Fitting an antibody to an IraD/Gp25-like domain

How does an antibody grip a surface where acids, bases and hydrophobic patches lie side by side? On this IraD/Gp25-like domain-containing protein, a charge that suits one neighbor may repel the next, and a nonpolar group may cover a charge that needs water. All structures and binding outcomes here are computed, not measured.

The target: MNSGMNRTTGKSLTGIDHLRQSILDILSTRIGSRVMRRDYGSRVAELIDAPVNNAFAVALYAAVAEALDKWEPRFKLKKIDFKMVEAGKVSLSFEGIYLPSGKPITMEGLLIK

The starting antibody: VH: EVQLLQSGAELVRPGALVKLSCKASGFTLTDFSMHWVKQRPEQGLEWFGWIFPEYGDTIYDPKFQGKASITADTSSNTAYLQLSSLTSEDTAVYYCAGNARGTRGMAYWGQGTSVTVSS VL: DVLMTQTPLSLPVSLGDQASISCRSSQSLLLNGGIQKLEWYLQKPGQSPKLLIYKASNRASGVPDRFSGSGSGTDFTLKISRVEAEDLGVYYCFQDLEIPPTFGGGTKLEIK

The two are predicted to dock like this:
């Protein structure tokens, strides 16, 4: 029997798909926009909508790290990179550890608008 | 208010098995990641396990593989720790500690369960 | 495993003194984005541990402002500006950047 597997879920492999969706939802949700959880979300959308300034990358990395640390316990974020796709849209890439498996993973192409 | 209530003290013989519980109130267990921490008499804190009840997965310190089995029952809002093949080295207080979604660090701690293994 | 080394092991104080506790990790606890994955816990005599500080410098809810955390990378400090009787106990640093997460060995704050 594999250590750490919960028989009711059995979904460690499918959990990465859920993780990606969770991260995308957190980062795309403006803080204050959820009726039942007004502190849920991130400030990422606000940052990419505002005029770009010299500290944009630092602010973006901080906003992402803060939101994921708070709302997604399955993922230990190690590294963030981004690419501006167009005005108001960013593509994020992550390196980190998917804690249920203990293995490092990467995620690329998370589009935030 | 969030509380973690742990089961009562256990006095057991070497080689036995014990199952400890940690019941959450004030939050649904699926909103937690739950840690387990061991403290031997007059010793420091030692993390040994983590469960994500919503997802059902667990992580163990390799030193506790085969010793500890961590589970959760979301219908009863309770996490469990099973310790097997007990020896005197397993005599300790065992804490559950929670990191609920939307909080930081292990903000909620149970009162601890004392397990004594005696010949 | 990430080794967490605390100094001193025992810190005798008089009430009202400033206290300073050091924690050193065997590797950097800094994430991209500026987050330090370092926490401080206090275990008072006969009680469960309580979270004091997260992200190296942020006080948890209900923690008095006489507690402050600082540091980055591998070197971290917890300071108590004016020790009160309720502050006595064992202080632990904790990293949760790497698996397994690990505690320091503890620093006992006690009356001279």
């Amino acid at each position: 029997m594999n250590s750490g597997m919960n028989r009711t879920t059995g979904k460690s492999l499918t959990g990465i798909d859920h993780l990606r969706q969770s991260i995308l939802d957190i980062l795309s949700t403006r803080i204050g926009s959820r009726v039942m959880r007004r502190d849920y979300g991130s400030r990422v959308a606000e940052l990419i909508d505002a005029p770009v300034n010299n500290a944009f990358a630092v602010a973006l990395y901080a906003a992402v790290a803060e939101a994921l640390d708070k709302w997604e316990p399955r993922f230990k974020l190690k590294k963030i990179d981004f690419k501006m796709v167009e005005a108001g849209k960013v593509s994020l890439s992550f390196e980190g550890i998917y804690l249920p498996s203990g293995k490092p993973i990467t995620m690329e192409g998370l589009l935030i608008k | 208010e969030v509380q973690l209530l742990q089961s009562g003290a256990e006095l057991v013989r070497p080689g036995a098995l014990v199952k400890l519980s940690c019941k959450a109130s004030g939050f649904t267990l699926t909103d937690f990641s739950m840690h387990w921490v061991k403290q031997r008499p007059e010793q420091g804190l030692e993390w040994f396990g983590w469960i994500f009840p919503e997802y059902g997965d667990t992580i163990y310190d390799p030193k506790f593989q085969g010793k500890a089995s961590i589970t959760a029952d979301t219908s009863s809002n309770t996490a469990y720790l099973q310790l097997s093949s007990l020896t005197s080295e397993d005599t300790a207080v065992y804490y559950c500690a929670g990191n609920a979604r939307g909080t930081r660090g292990m903000a909620y701690w149970g009162q601890g369960t004392s397990v004594t293994v005696s010949s | 495993d990430v080794l967490m080394t605390q100094t001193p092991l025992s810190l005798p104080v008089s009430l009202g003194d400033q206290a300073s506790i050091s924690c050193r990790s065997s590797q950097s606890l800094l994430l991209n984005g500026g987050i330090q994955k370092l926490e401080w816990y206090l275990q008072k005599p006969g009680q469960s541990p309580k979270l004091l500080i997260y992200k190296a410098s942020n006080r948890a809810s209900g923690v008095p402002d006489r507690f402050s955390g600082s540091g980055s990378g591998t070197d971290f400090t917890l300071k108590i500006s004016r020790v009160e009787a309720e502050d006595l106990g064992v202080y632990y640093c904790f990293q949760d950047l790497e698996i397994p997460p690990t505690f320091g060995g503890g620093t006992k704050l006690e009356i001279k």

Numbering is sequential along each chain. Antibody residues are marked VH or VL, and unmarked residues belong to the target. Initially, VH CDR-H2 covers Pro73, Arg74, Leu99 and Pro100, while CDR-H3 and the VL loops meet the charged stretch from Glu66 to Lys78. Each trial modifies the best design so far, called the reference, and is compared with it.

1. VH Arg101Ile with VH Arg104Phe leaves predicted binding about the same. VH Ile101 packs against Trp71 and Pro73, giving up a backbone hydrogen bond to Trp71, and VH Phe104 lies against Lys70 without the former salt bridge to Glu66. The pose shifts. Relief of repulsion from Arg37 and Lys70 may offset the lost bonds. The reference stays.

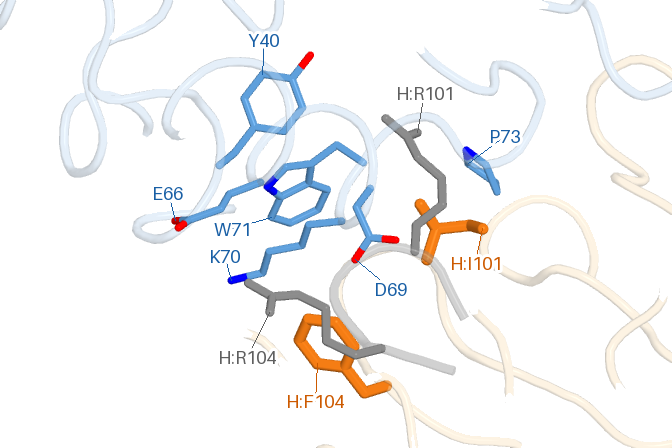
VH Arg101Ile and VH Arg104Phe near Glu66, Lys70, Trp71 and Pro73, with old side chains gray, new ones orange and target residues blue. Here and below, any dashes link polar atoms that lie close in one sampled model; the text counts only contacts that most of the models share.

2. VL Leu97Phe with VL Glu98Ser is predicted to destabilize the complex. The phenylalanine, like the leucine, only grazes Lys76 and Lys78, while the serine drops the salt bridge to Lys78. Losing that charge pair is a plausible cause, and neither replacement is kept.

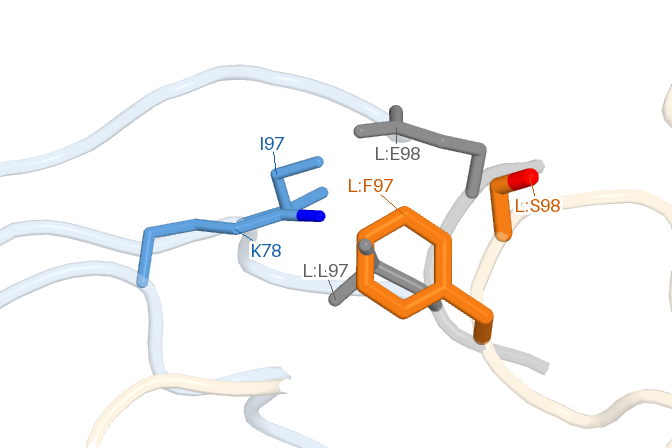
VL Leu97Phe and VL Glu98Ser with Lys78 and Ile97.

3. With VH Gly102Lys and VL Glu98Asp, predicted binding is much weaker, and no reliable pose emerges. The glycine had a backbone hydrogen bond with Lys70, an awkward neighbor for another lysine, and the shorter acid might not reach Lys78. Either could be responsible.

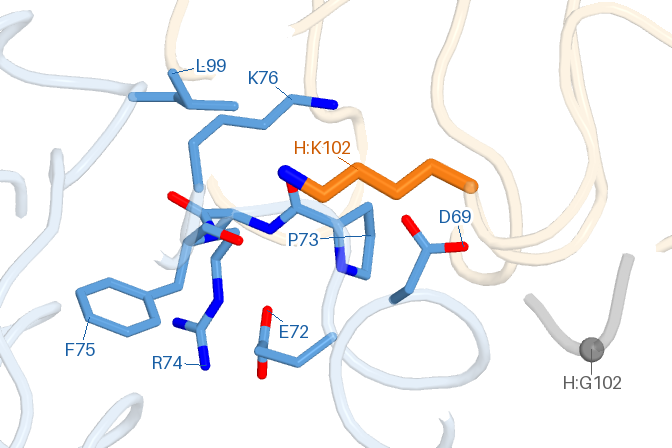
VH Gly102Lys, laid onto the earlier pose, near Asp69, Pro73, Arg74 and Lys76.

4. VL Leu31Arg with VL Gly33Ala is predicted to stabilize the complex. Where leucine merely brushed Leu77, arginine forms a salt bridge with Asp69 and a hydrogen bond to the Phe75 backbone. The alanine's methyl group meets Ala62. The pose shifts, pairing VH Asp57 with Arg74, so the credit cannot be divided. This becomes the reference, in which VL Glu98 now pairs with Lys76 and VH Arg104 with Asp69.

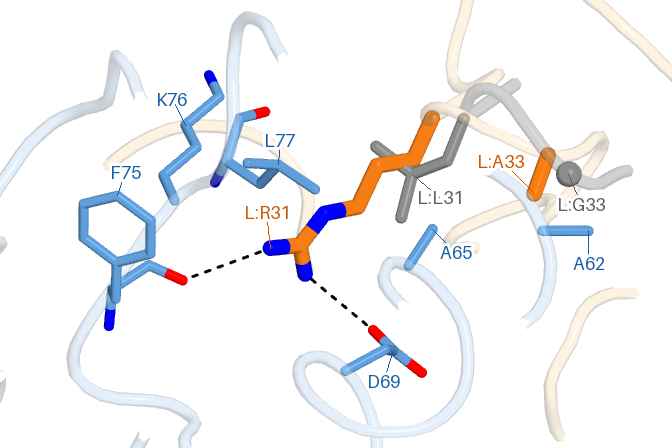
VL Leu31Arg and VL Gly33Ala near Ala62, Asp69 and Phe75, with the old binder laid onto the new pose.

5. VL Ile35Tyr with VL Glu98Phe weakens predicted binding sharply, leaving the placement uncertain. The isoleucine rested against Asp69, where a tyrosine may be too bulky, and phenylalanine cannot reproduce the glutamate's salt bridge to Lys76.

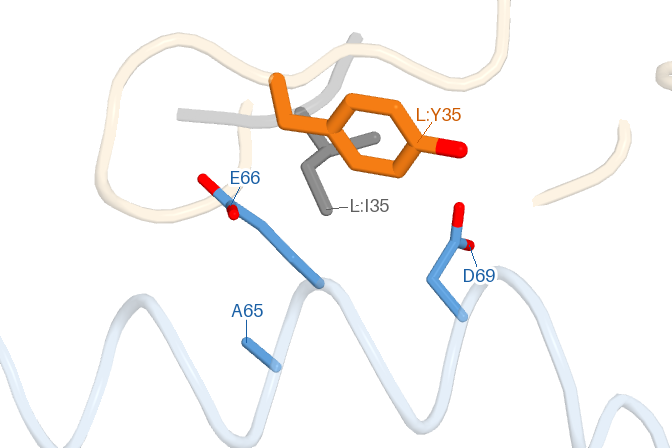
VL Ile35Tyr, laid onto the earlier pose, beside Ala65, Glu66 and Asp69.

6. For VH Tyr55Ser with VH Ile59Met, predicted binding is weaker. The serine keeps contact with His18 and hydrogen-bonds to Arg74 and the Ser3 backbone, but no ring lies against Arg74. The methionine touches Leu99 and misses Pro100. The new polar bonds apparently do not repay the lost packing.

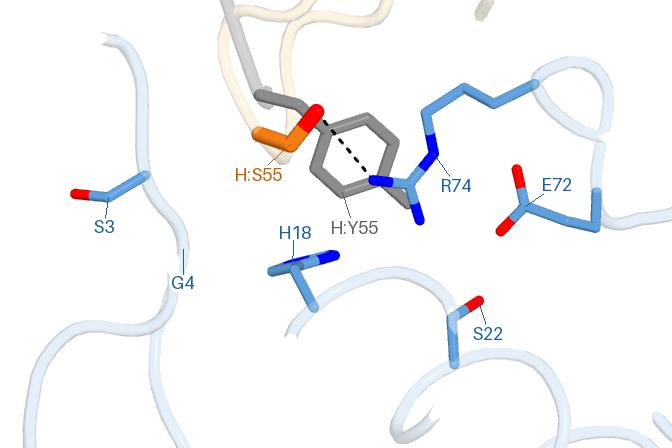
VH Tyr55Ser among Ser3, His18, Ser22 and Arg74.

7. VH Tyr55Leu with VH Arg104Met is predicted to destabilize the complex greatly. Leucine loses His18 and hardly reaches Arg74. Methionine lies along Glu66, Asp69 and Lys70 with no salt bridge. The pose moves, and VL Arg31 loses its bond to Phe75, so the damage may extend beyond the replaced positions.

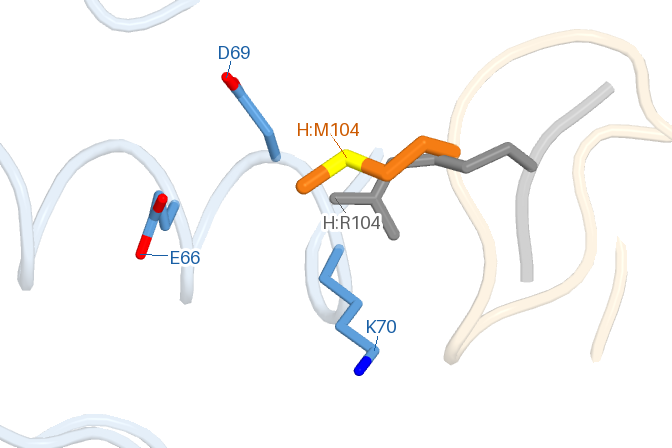
VH Arg104Met alongside Glu66, Asp69 and Lys70.

8. VL Arg31Asp with VL Glu98Trp gives far weaker predicted binding and no trustworthy pose. Both residues had formed salt bridges, to Asp69 and Lys76 respectively. An aspartate facing Asp69 would also turn attraction into repulsion.

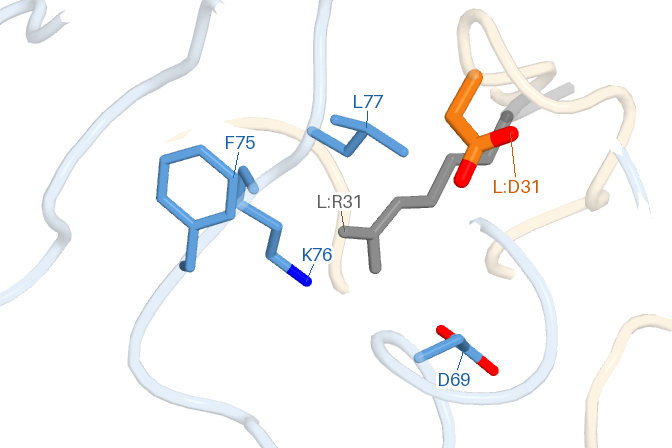
VL Arg31Asp near Asp69, Phe75, Lys76 and Leu77.

9. VH Ile59Val alone is predicted to destabilize the complex severely. Valine, one carbon smaller, still touches Leu99 and Pro100, while elsewhere VH Arg101 loses a backbone hydrogen bond to Arg37. The contacts do not explain so large an effect.

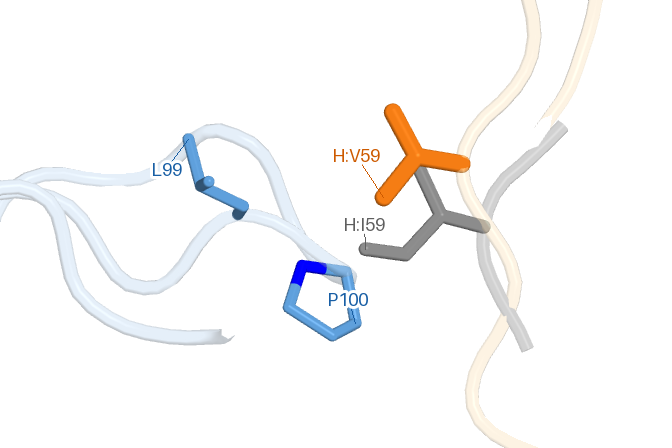
VH Ile59Val against Leu99 and Pro100.

10. VH Phe52Trp weakens predicted binding. Phenylalanine packs against both Pro73 and Arg74, whereas tryptophan keeps only Pro73. The larger ring presumably fits this spot less well.

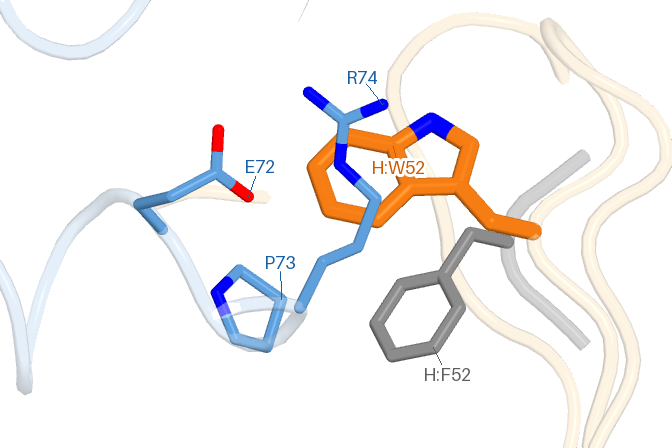
VH Phe52Trp beside Glu72, Pro73 and Arg74.

11. With VH Ile59Ala, predicted binding falls steeply, and the model finds no dependable pose. A methyl group probably cannot cover Leu99 and Pro100. Taken with valine and methionine, this suggests that the patch suits isoleucine's particular size and branching.

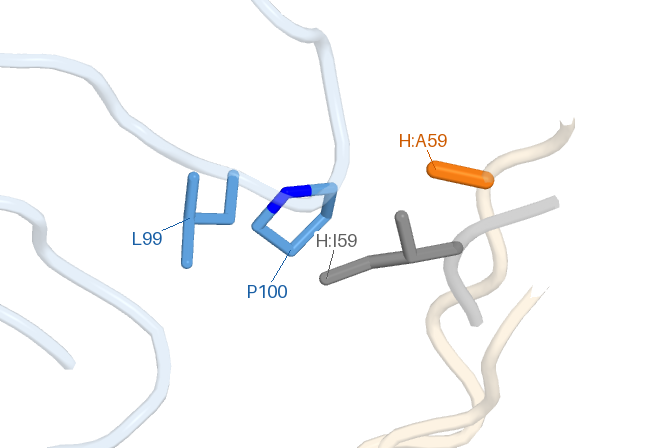
VH Ile59Ala, laid onto the earlier pose, facing Leu99 and Pro100.

12. VH Tyr55Asp with VH Gly102Ser is predicted to be strongly destabilizing, with the pose unresolved. Aspartate could in principle pair with Arg74, but it removes the ring that covered that residue and His18. Serine adds a side chain where glycine skimmed Arg37, Lys70 and Trp71.

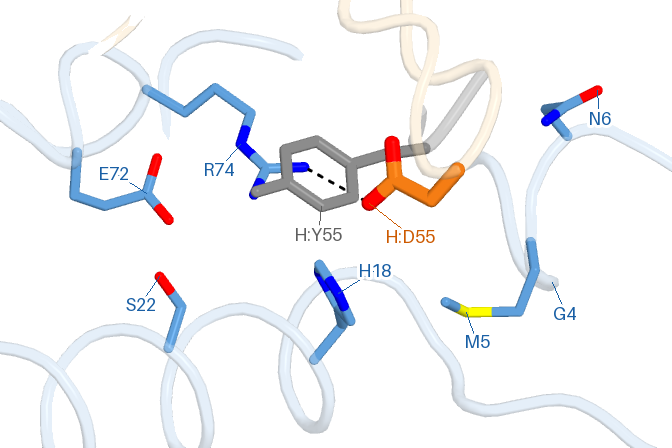
VH Tyr55Asp near His18, Ser22, Glu72 and Arg74.

13. VH Gly102Ser by itself gives weaker predicted binding. Serine makes only glancing contacts with Asp39, Lys70 and Trp71. Nearby bonds rearrange: Arg37 gains a salt bridge to VH Asp31 but loses its bond to the VH Arg101 backbone. The loop may prefer glycine's flexibility. This milder loss suggests that VH Tyr55Asp adds harm in the previous trial.

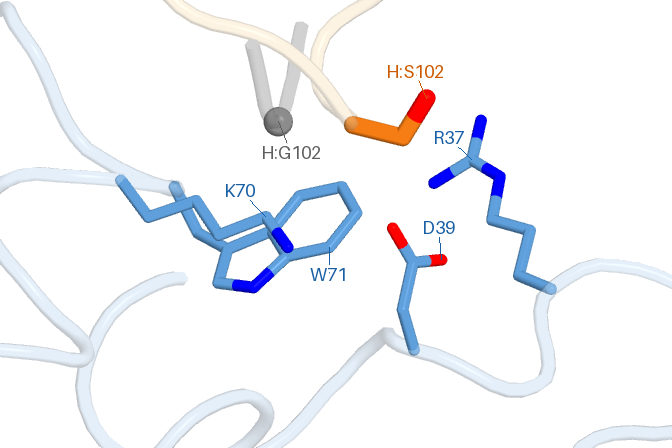
VH Gly102Ser among Arg37, Asp39, Lys70 and Trp71.

14. VL Ile99Val leaves predicted binding essentially unchanged. Valine packs against Leu99, which isoleucine only brushed, and Arg37 trades partners as in the previous trial. This position seems to tolerate either side chain, and the reference stands.

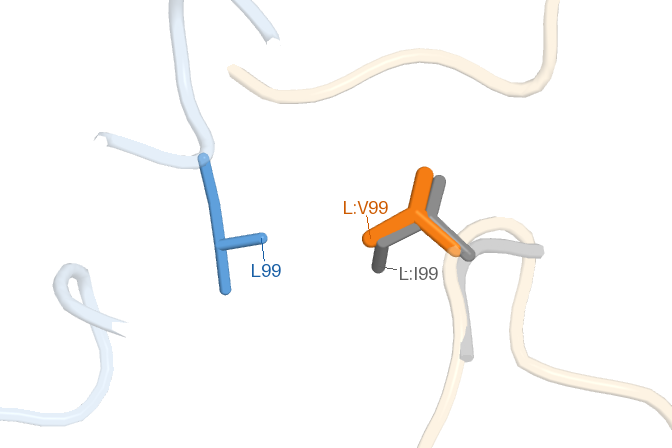
VL Ile99Val next to Leu99.

15. With VH Arg104Trp and VL Gly34Val, predicted binding is stronger. Tryptophan exchanges the Asp69 salt bridge for a hydrogen bond and packs against Lys70 without repelling it. Unlike phenylalanine or methionine, its side chain can donate that bond. Valine, where glycine made no steady contact, takes over Ala62 from VL Ala33. Either replacement may contribute, and both enter the reference.

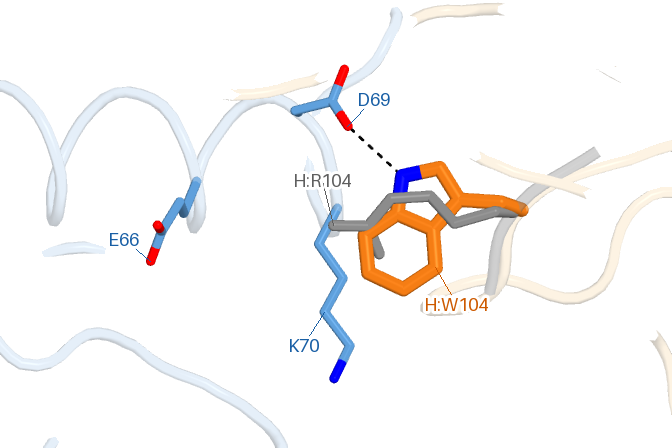
VH Arg104Trp with Glu66, Asp69 and Lys70.

16. VL Leu97Asp is predicted to stabilize the complex. The backbone hydrogen bond to Lys76 remains, and the new carboxylate adds a salt bridge to the same lysine. That attraction seems to outweigh the cost to VL Arg31, which loses its Phe75 bond and now lies close to Lys76. The replacement is kept.

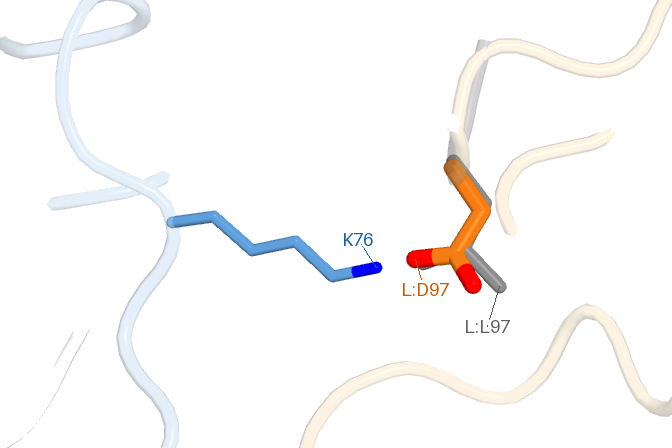
VL Leu97Asp beside Lys76.

The best design overall carries VH Arg104Trp and VL Leu31Arg, Gly33Ala, Gly34Val and Leu97Asp. Its predicted binding is much stronger than at the start, and its interface is modelled with confidence.

The final antibody: VH: EVQLLQSGAELVRPGALVKLSCKASGFTLTDFSMHWVKQRPEQGLEWFGWIFPEYGDTIYDPKFQGKASITADTSSNTAYLQLSSLTSEDTAVYYCAGNARGTWGMAYWGQGTSVTVSS VL: DVLMTQTPLSLPVSLGDQASISCRSSQSLLRNAVIQKLEWYLQKPGQSPKLLIYKASNRASGVPDRFSGSGSGTDFTLKISRVEAEDLGVYYCFQDDEIPPTFGGGTKLEIK

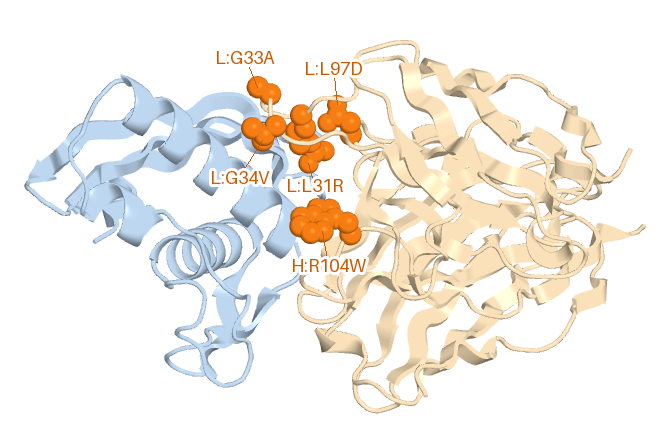
The final complex, with the target pale blue, the antibody pale orange and side chains that differ from the start as orange spheres.

What does this target want? The predictions favor matching its charges locally: VL Arg31 and VL Lys37 for Asp69, acids at VL 97 and 98 for Lys76, and VH Asp57 for Arg74. Between Asp69 and Lys70, they favor a neutral ring that donates a hydrogen bond, as VH Trp104 does, with a small nonpolar group such as VL Val34 on Ala62, although those two are tested only together. They also favor preserving CDR-H2 packing: VH Phe52 on Pro73 and Arg74, VH Tyr55 on His18 and Arg74, and VH Ile59 on Leu99 and Pro100.

The predictions argue against shrinking VH Ile59, enlarging VH Phe52 or adding a side chain at VH Gly102. Replacing VH Tyr55 or VL Glu98, or placing an acid at VL 31 opposite Asp69, also looks unfavorable, though that evidence comes entirely from paired replacements.